The starting design was a helical minibinder of 80 residues, set against an SMI1/KNR4 family protein from Streptomyces.

Target sequence: MSITQHLAVIERLCSEDFPAEPGRSDAGTAGPGWHMAELETSTDFWEDDGTRREEAEEQYEAERDALSERLAARWGAPDVFSLRSVLDRSTDGEDIPEPWGPLSSHVPDVHLWRADGHGRWVALGVSQWDKELPYQLVALITEIDPP

Starting binder sequence: SEEEYEELLRIVLFAMYGLYSGSAGMTEEQVRKRIKKRFKKSPFVKYVDEIVDIIFQYPDPGEPQKAFKAALEFVEKILQ

Predicted structure:
């Protein structure tokens, strides 16, 4: 997918109503107060010696950065928000609100904007659930404040 | 031990990915089979069915935090 197509998905989700129930969507998943777009997905890394994983990480971080520059032209410089402390708090038993708790389990940090017009946050990140599972370029659009 | 906790956590996260990633598109049975194949040499493969059962009690994409907490509670019981 192109950066232009990723931008179009993000812009659509900034104005699209949130569903009443959690579920799968055409862009990925969504629930009350949030959309999660899975913009791009790599192959997995079964039986990899680390070489393919490292190359994919660099590629996905570069794609995140390129998309972030385009969003920054619209919304200004992002806040770079670490989710590592959010994950630690969640694993220690703290109730972290959706969608932020689940996001922290597979995305270490996000580029974060307040997308004016609808009172929504946009968080752009690179996801990997495990070193042998795919990288994904993800965008969270949510009305729920970061924790 | 930390190594044992980390291995069990990987099993949890594989199951979480299978259920909650929109791109995965796997049935519960496919998730179960894939994890057992991946971890067949692990001493913890015997817990895969129970971990998957716990996580798949929360099938909605809005419930992953509940699934994760429940699975982590089970992991803690296994280890102590």
């Amino acid at each position: 997918m192109s950066i232009t197509q990723h931008l179009a998905v993000i812009e659509r989700l900034c104005s699209e109503d949130f569903p009443a129930e959690p579920g799968r969507s055409d862009a990925g998943t969504a629930g009350p107060g949030w959309h999660m777009a899975e913009l791009e997905t790599s192959t997995d890394f079964w039986e990899d010696d680390g070489t393919r994983r490292e190359e994919a990480e660099e590629q996905y971080e570069a794609e995140r950065d390129a998309l972030s520059e385009r969003l920054a032209a619209r919304w200004g410089a992002p806040d770079v928000f670490s989710l590592r402390s959010v994950l630690d708090r969640s694993t220690d038993g703290e109730d972290i609100p959706e969608p932020w708790g689940p996001l922290s389990s597979h995305v270490p940090d996000v580029h974060l904007w307040r997308a004016d017009g609808h009172g929504r946050w946009v968080a752009l990140g690179v996801s990997q659930w495990d070193k042998e599972l795919p990288y994904q370029l993800v965008a969270l659009i949510t009305e729920i404040d970061p924790p | 031990s930390e190594e044992e906790y980390e291995e069990l956590l990987r099993i949890v996260l594989f199951a979480m990915y299978g259920l909650y990633s929109g791109s995965a598109g796997m049935t519960e049975e496919q998730v179960r089979k894939r994890i057992k194949k991946r971890f067949k040499k692990s001493p913890f493969v015997k817990y895969v069915d129970e971990i998957v059962d716990i996580i798949f009690q929360y099938p909605d994409p809005g419930e992953p935090q509940k699934a994760f907490k429940a699975a982590l509670e089970f992991v803690e019981k296994i280890l102590q």

Nothing here was measured: the structures were predicted, and every judgement about binding was drawn from them.

The binder's first helix lay against a target loop running from Trp129 to Pro134. Binder Phe14, Met16 and Tyr17 covered its nonpolar side chains, while binder Arg10 formed salt bridges with target Asp130 and Glu132. The binder loop holding Ser21, Gly22 and Ser23 made hydrogen bonds to target Arg24, Glu38, Thr41 and Gln136. The second helix rested on target Trp46, and the fourth reached target Thr91, Asp95 and Pro102. Each subsequent design was built on, and compared with, the best so far, called the reference.

The first change, S21N in the binder loop, left the design less likely to bind, by the model. Serine had made a backbone hydrogen bond to target Arg24, whereas asparagine bonded to target Gln136. Binder Ser23 lost its bonds to target Thr41 and Gln136, so the longer side chain may have competed with its neighbour.

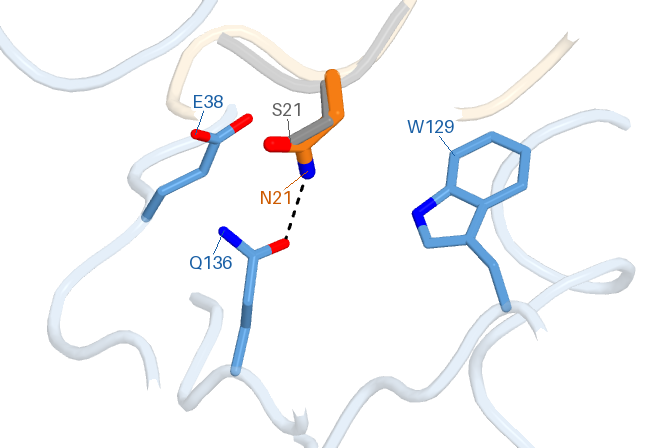
S21N near target Glu38, Trp129 and Gln136, with the old side chain gray, the new one orange and target residues blue. These views use one predicted model apiece and draw its polar contacts as dashes; the description keeps to bonds found in a majority of the models.

With S21F at the same position, predicted binding became far less likely. The model could not settle on a placement for the binder, so there were no new contacts to compare. A phenyl ring was plausibly too bulky for the space serine occupied.

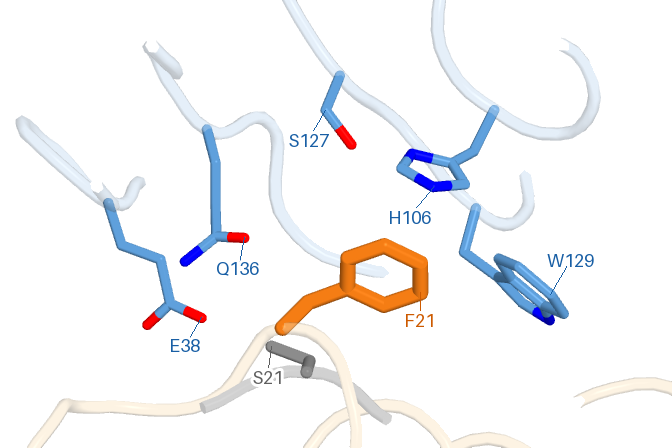
S21F with target Glu38, His106, Ser127, Trp129 and Gln136.

P64Q, in the fourth helix, made the design far more likely to bind in the model, and it became the reference. Glutamine lay against target Pro102 just as proline had. Further away, binder Ser23 settled against target Thr41, while the binder loop gave up hydrogen bonds to target Arg24 and Glu38. These contacts did not explain so large a gain.

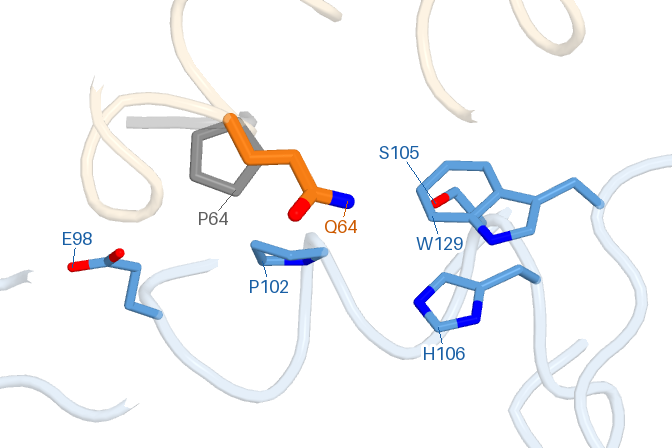
P64Q among target Glu98, Pro102, Ser105, His106 and Trp129.

The model judged Y17D, in the first helix, far less likely to bind. Tyrosine had spanned target Trp129, Leu133 and Pro134; aspartate no longer reached Pro134, and the binder loop lost bonds to target Glu38 and Gln136. Placing a small, charged group on this nonpolar patch probably sacrificed buried surface and stripped the charge of water.

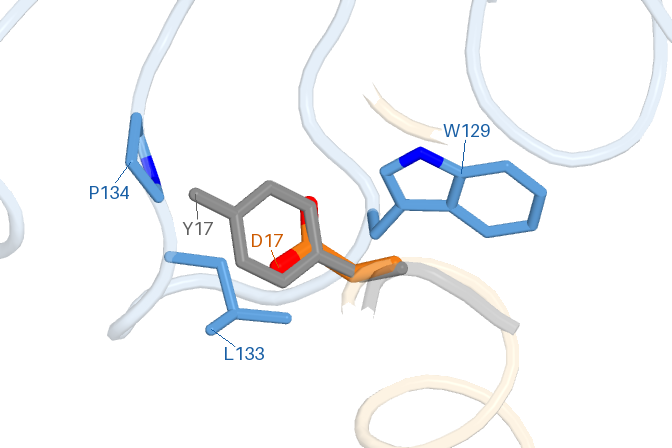
Y17D facing target Trp129, Leu133 and Pro134.

A design combining S23Y in the loop with K69H and L72N in the fourth helix was about as likely to bind as the reference, by the model, and was not kept. Binder Tyr23 stayed against target Thr41, exchanging serine's bond to target Gln136 for a backbone bond to Glu38. Binder His69 bonded to the backbone of target Ser90 in place of a salt bridge to Asp95, and binder Asn72 only grazed target Thr91, where leucine had rested. The individual effects may have been small or may have cancelled.

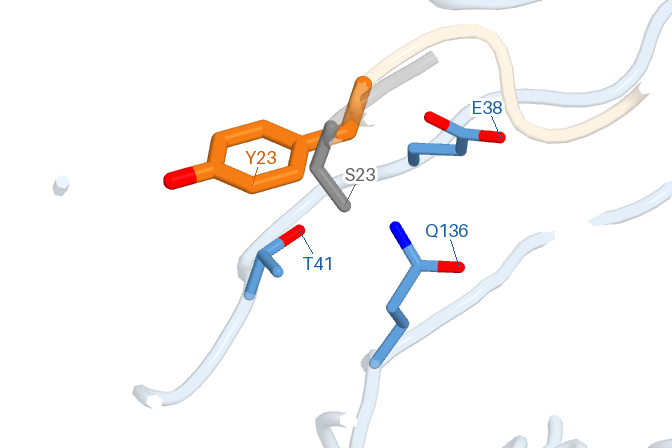
S23Y beside target Glu38, Thr41 and Gln136.

Together, L19F, S21G and L72Y made binding far less likely in the prediction. Binder positions 19 and 21 only brushed the target before and after, while position 72 lost its hold on target Thr91. The binder loop also shed contacts with target Glu38, Thr41 and Gln136. Glycine may have loosened that loop, though no change was isolated.

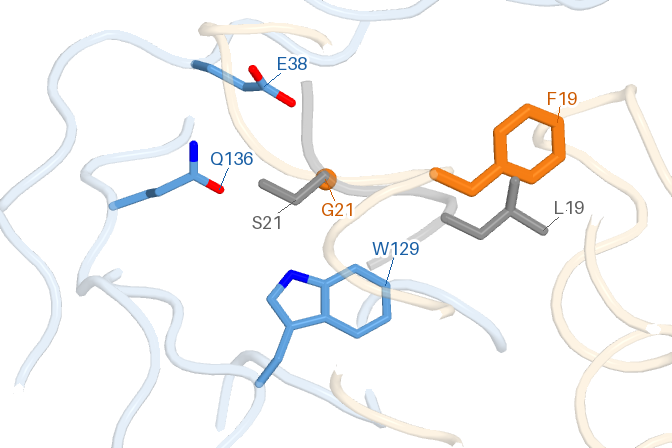
S21G and L19F with target Glu38, Trp129 and Gln136.

R10K, F14L and Y17F, all in the first helix, gave a design computed to be far less likely to bind. Lysine kept the salt bridge to target Glu132 but not to Asp130, and leucine touched target Trp46 and Leu133 but also let go of Asp130. Binder Phe17 retained tyrosine's partners. The altered fit around target Asp130 was a possible cause, but this design could not separate the changes.

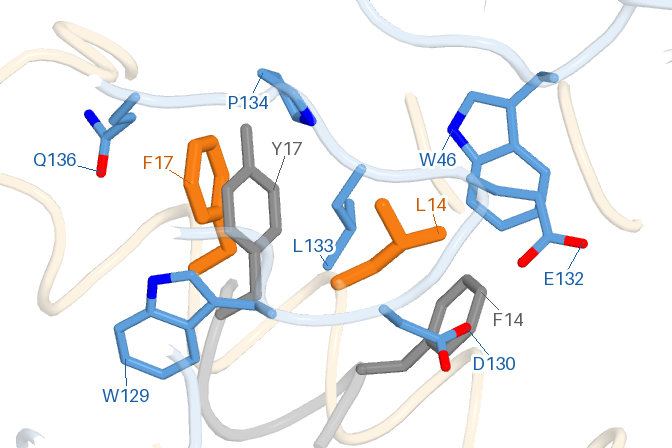
Y17F and F14L with target Trp46, Trp129, Asp130, Glu132, Leu133, Pro134 and Gln136.

Reversing a charge with R10E left the modelled likelihood of binding essentially unchanged, and the reference stood. The salt bridges from this position to target Asp130 and Glu132 disappeared, leaving glutamate near the like charge of Asp130. Binder Arg38 picked up a bridge to that aspartate and binder Ser23 gained hydrogen bonds, which may have compensated.

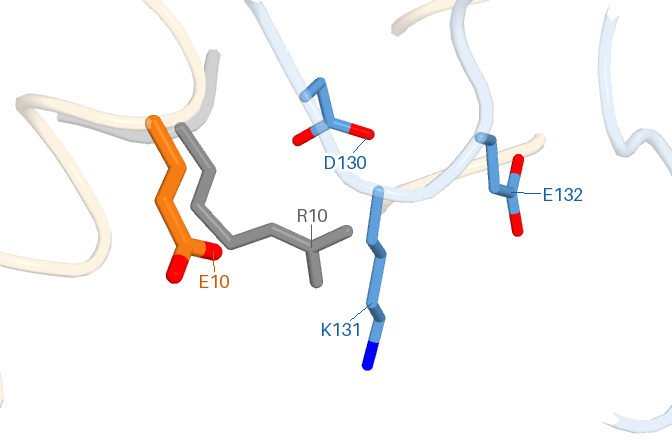
R10E next to target Asp130, Lys131 and Glu132.

With S23H in the loop, R38Q in the second helix and Q65D in the fourth, the model found binding less likely. Binder His23 stayed on target Thr41 and made a backbone bond to Glu38, but lacked serine's bond to Gln136. Binder Gln38 still lay on target Trp46 and Glu132, with a hydrogen bond replacing the salt bridge. Binder Asp65 kept target Pro102 but lost Ser90 and Gly101, perhaps because it was shorter than glutamine. Any of these could have contributed.

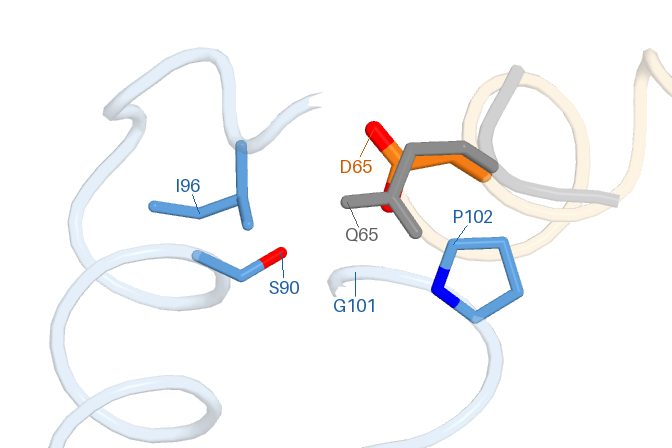
Q65D with target Ser90, Ile96, Gly101 and Pro102.

F14I, in the first helix, was far more likely to bind, by the model, and joined P64Q in the reference. Isoleucine met the same target residues as phenylalanine, Trp46, Asp130 and Leu133, while binder Ser23 gained hydrogen bonds to target Glu38 and Thr41. The compact, branched side chain perhaps let the helix and loop seat better together.

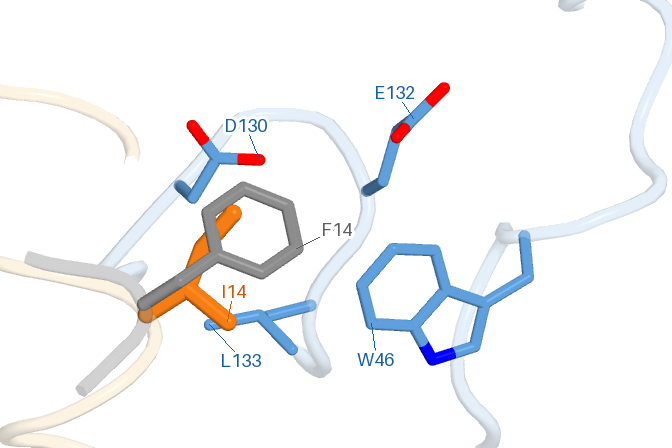
F14I among target Trp46, Asp130, Glu132 and Leu133.

Exchanging that residue for its isomer, I14L, made predicted binding far less likely. Leucine held target Trp46 and Leu133 but not Asp130, and binder Arg10 lost its salt bridge to that aspartate, echoing the earlier design with Leu14. Since the two side chains are the same size, isoleucine's branch close to the backbone probably mattered for the fit.

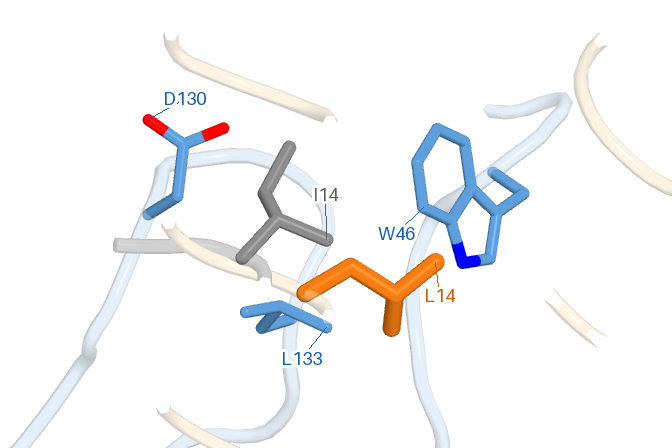
I14L with target Trp46, Asp130 and Leu133.

Y17F on its own was about as likely to bind as the reference in the model, so tyrosine stayed. Either ring covered target Trp129, Leu133 and Pro134. The hydroxyl therefore seemed dispensable, and this change was an unlikely cause of the loss seen when it accompanied R10K and F14L.

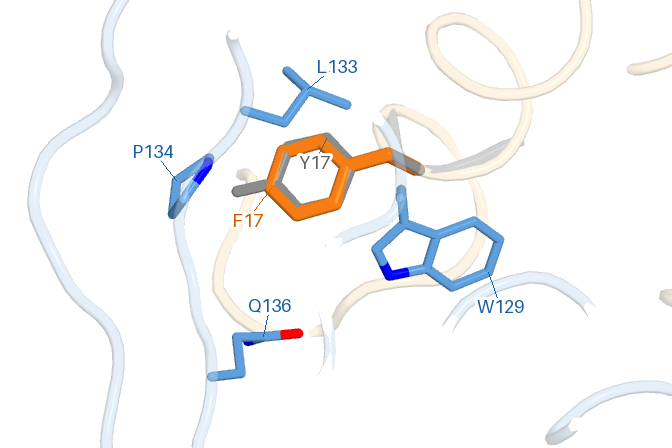
Y17F facing target Trp129, Leu133, Pro134 and Gln136.

The model rated L13I, also in the first helix, less likely to bind. Leucine had only skimmed target Ser105 and Trp129, whereas isoleucine pressed against Trp129. Elsewhere, binder Ser21 lost a bond to target Glu38, binder Gln65 one to target Ser90, and binder Phe68 left target Leu87. The closer local contact may have shifted the binder at the expense of the wider interface.

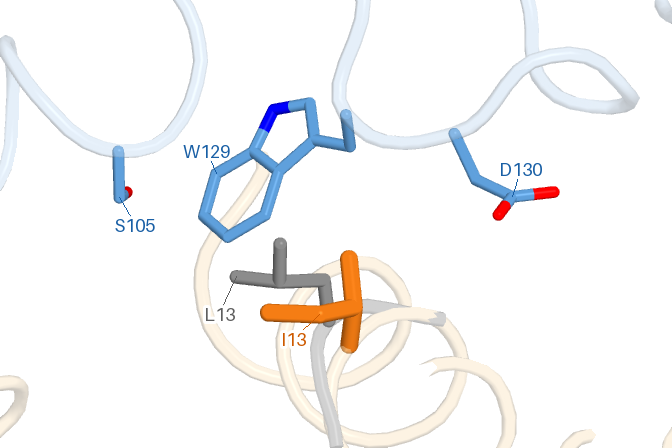
L13I near target Ser105, Trp129 and Asp130.

G22A in the loop, R34L in the second helix and K69R in the fourth made the design more likely to bind, by the model, and all three entered the reference. Alanine kept glycine's backbone bond to target Glu38 and added contact with Arg24 and Gly28, its methyl group plausibly filling a small gap. Binder Leu34 remained on target Trp46 without arginine's salt bridge to Asp44. Binder Arg69 lay along target Asp95 and bonded to the backbone of Gly93, replacing lysine's salt bridge. The gain could not be assigned to any one change.

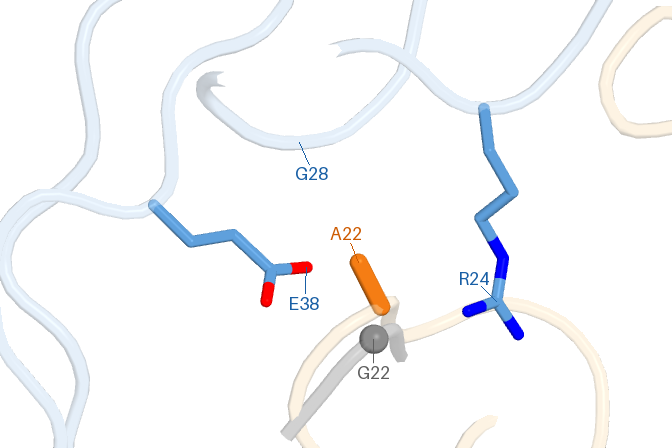
G22A beside target Arg24, Gly28 and Glu38.

After I14E, binding was computed to be less likely. Of isoleucine's target partners, glutamate kept Leu133 and lost Trp46 and Asp130, and binder Arg10 again lost its bridge to Asp130. A carboxylate was probably ill suited to a largely nonpolar site bordered by an acidic residue.

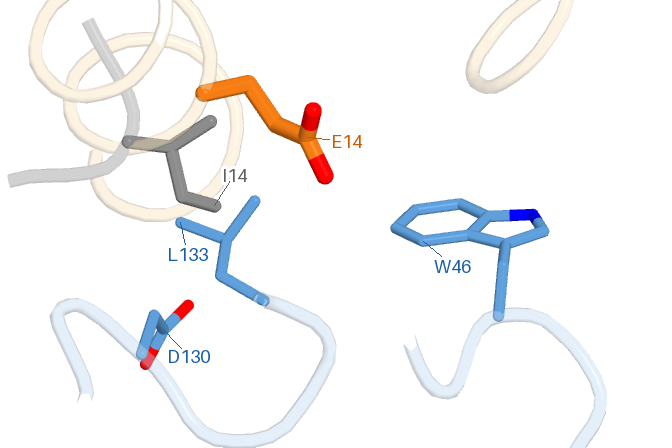
I14E with target Trp46, Asp130 and Leu133.

Removing a side chain from the second helix with R38G made little difference to the predicted likelihood of binding, and the change was not kept. Arginine had rested on target Trp46 and formed a salt bridge with Glu132; glycine scarcely reached Trp46. Binder Arg10 also lost its bridge to target Glu132, suggesting that pairing with this glutamate contributed little.

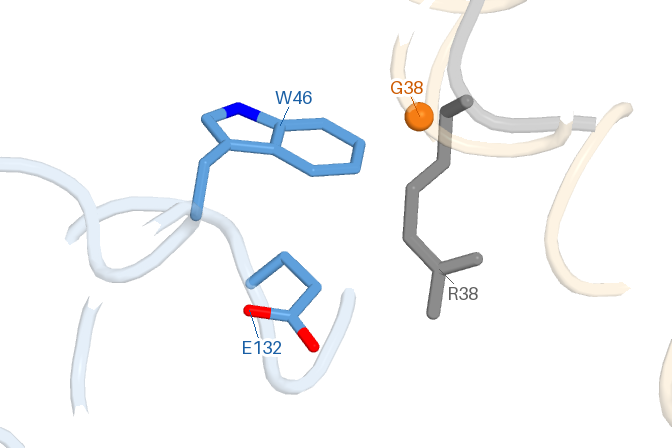
R38G next to target Trp46 and Glu132.

The combination of R10E, S23Y and L34F was far less likely to bind, by the model. Binder Glu10 paired with target Lys131 but sat near the like charges of Asp130 and Glu132, arginine's former partners. Binder Tyr23 lost serine's side-chain bonds to target Glu38, Thr41 and Gln136, while binder Phe34 stayed on target Trp46. Binder Ile14 also came away from target Trp46 and Leu133. R10E and S23Y had each appeared in a neutral design on an earlier reference, so the cause could have been L34F, the combination or the altered background.

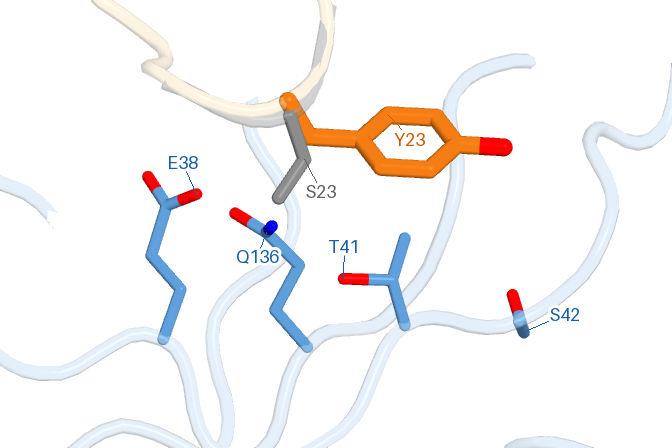
S23Y with target Glu38, Thr41, Ser42 and Gln136.

R38H left the design about as likely to bind in the prediction, and the reference stood. Histidine kept arginine's contact with target Trp46, but the salt bridges from binder positions 10 and 38 to target Glu132 were both gone. As with glycine, their absence appeared to cost little.

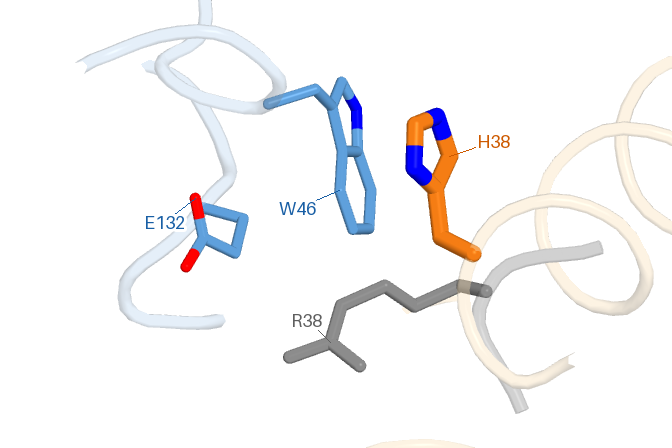
R38H beside target Trp46 and Glu132.

G62S, in the binder loop before the fourth helix, made binding less likely in the model. Glycine had lain just within reach of target Pro22 and Glu98, while serine sat against Pro22. Neighbouring binder Pro61 lost target Gly23 and Thr29, and binder Ser21 lost its bond to target Gln136. This turn may have depended on glycine's small size or backbone freedom.

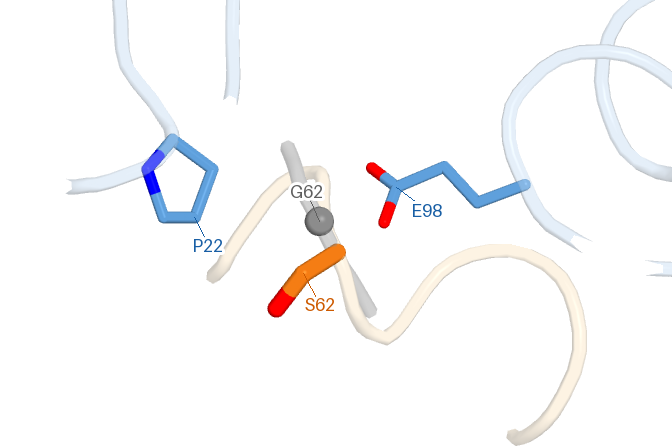
G62S near target Pro22 and Glu98.

The best design carried F14I, G22A, R34L, P64Q and K69R. It was far more likely to bind than the starting design, by the model, and its interface was predicted with confidence.

Final binder sequence: SEEEYEELLRIVLIAMYGLYSASAGMTEEQVRKLIKKRFKKSPFVKYVDEIVDIIFQYPDPGEQQKAFRAALEFVEKILQ

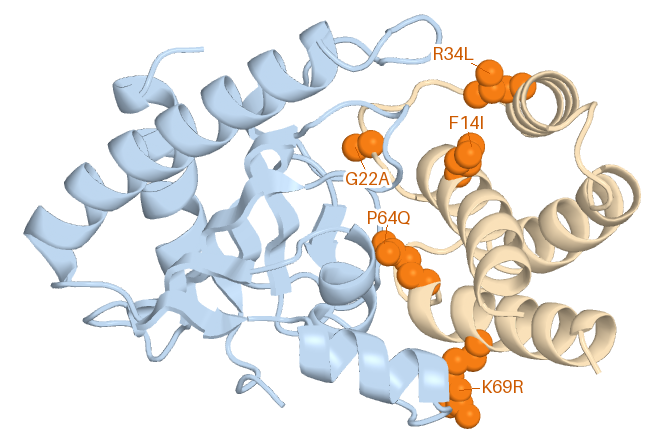
The final complex, with the target pale blue, the binder pale orange and the side chains that differ from the start as orange spheres.

Taken together, the predictions favored a closely fitted nonpolar face against target Trp46, Trp129, Leu133 and Pro134. At binder position 14, isoleucine did better than phenylalanine, leucine or glutamate, and position 17 did well with an aromatic ring, whether tyrosine or phenylalanine. Against target Glu38, Thr41 and Gln136, they favored a loop of small residues able to make hydrogen bonds, most clearly binder Ser21; Ala22 and Ser23 were varied only alongside other changes. By target Pro102, they strongly preferred glutamine to proline at binder position 64, with binder Gln65, Phe68, Arg69 and Leu72 extending that face. Salt bridges to target Glu132 seemed optional, and binder position 38 tolerated glycine and histidine. What the predictions argued against was acidic residues at binder positions 14 and 17, larger side chains at 21, and changes such as L13I and G62S, which gained a local contact while others were lost across the interface.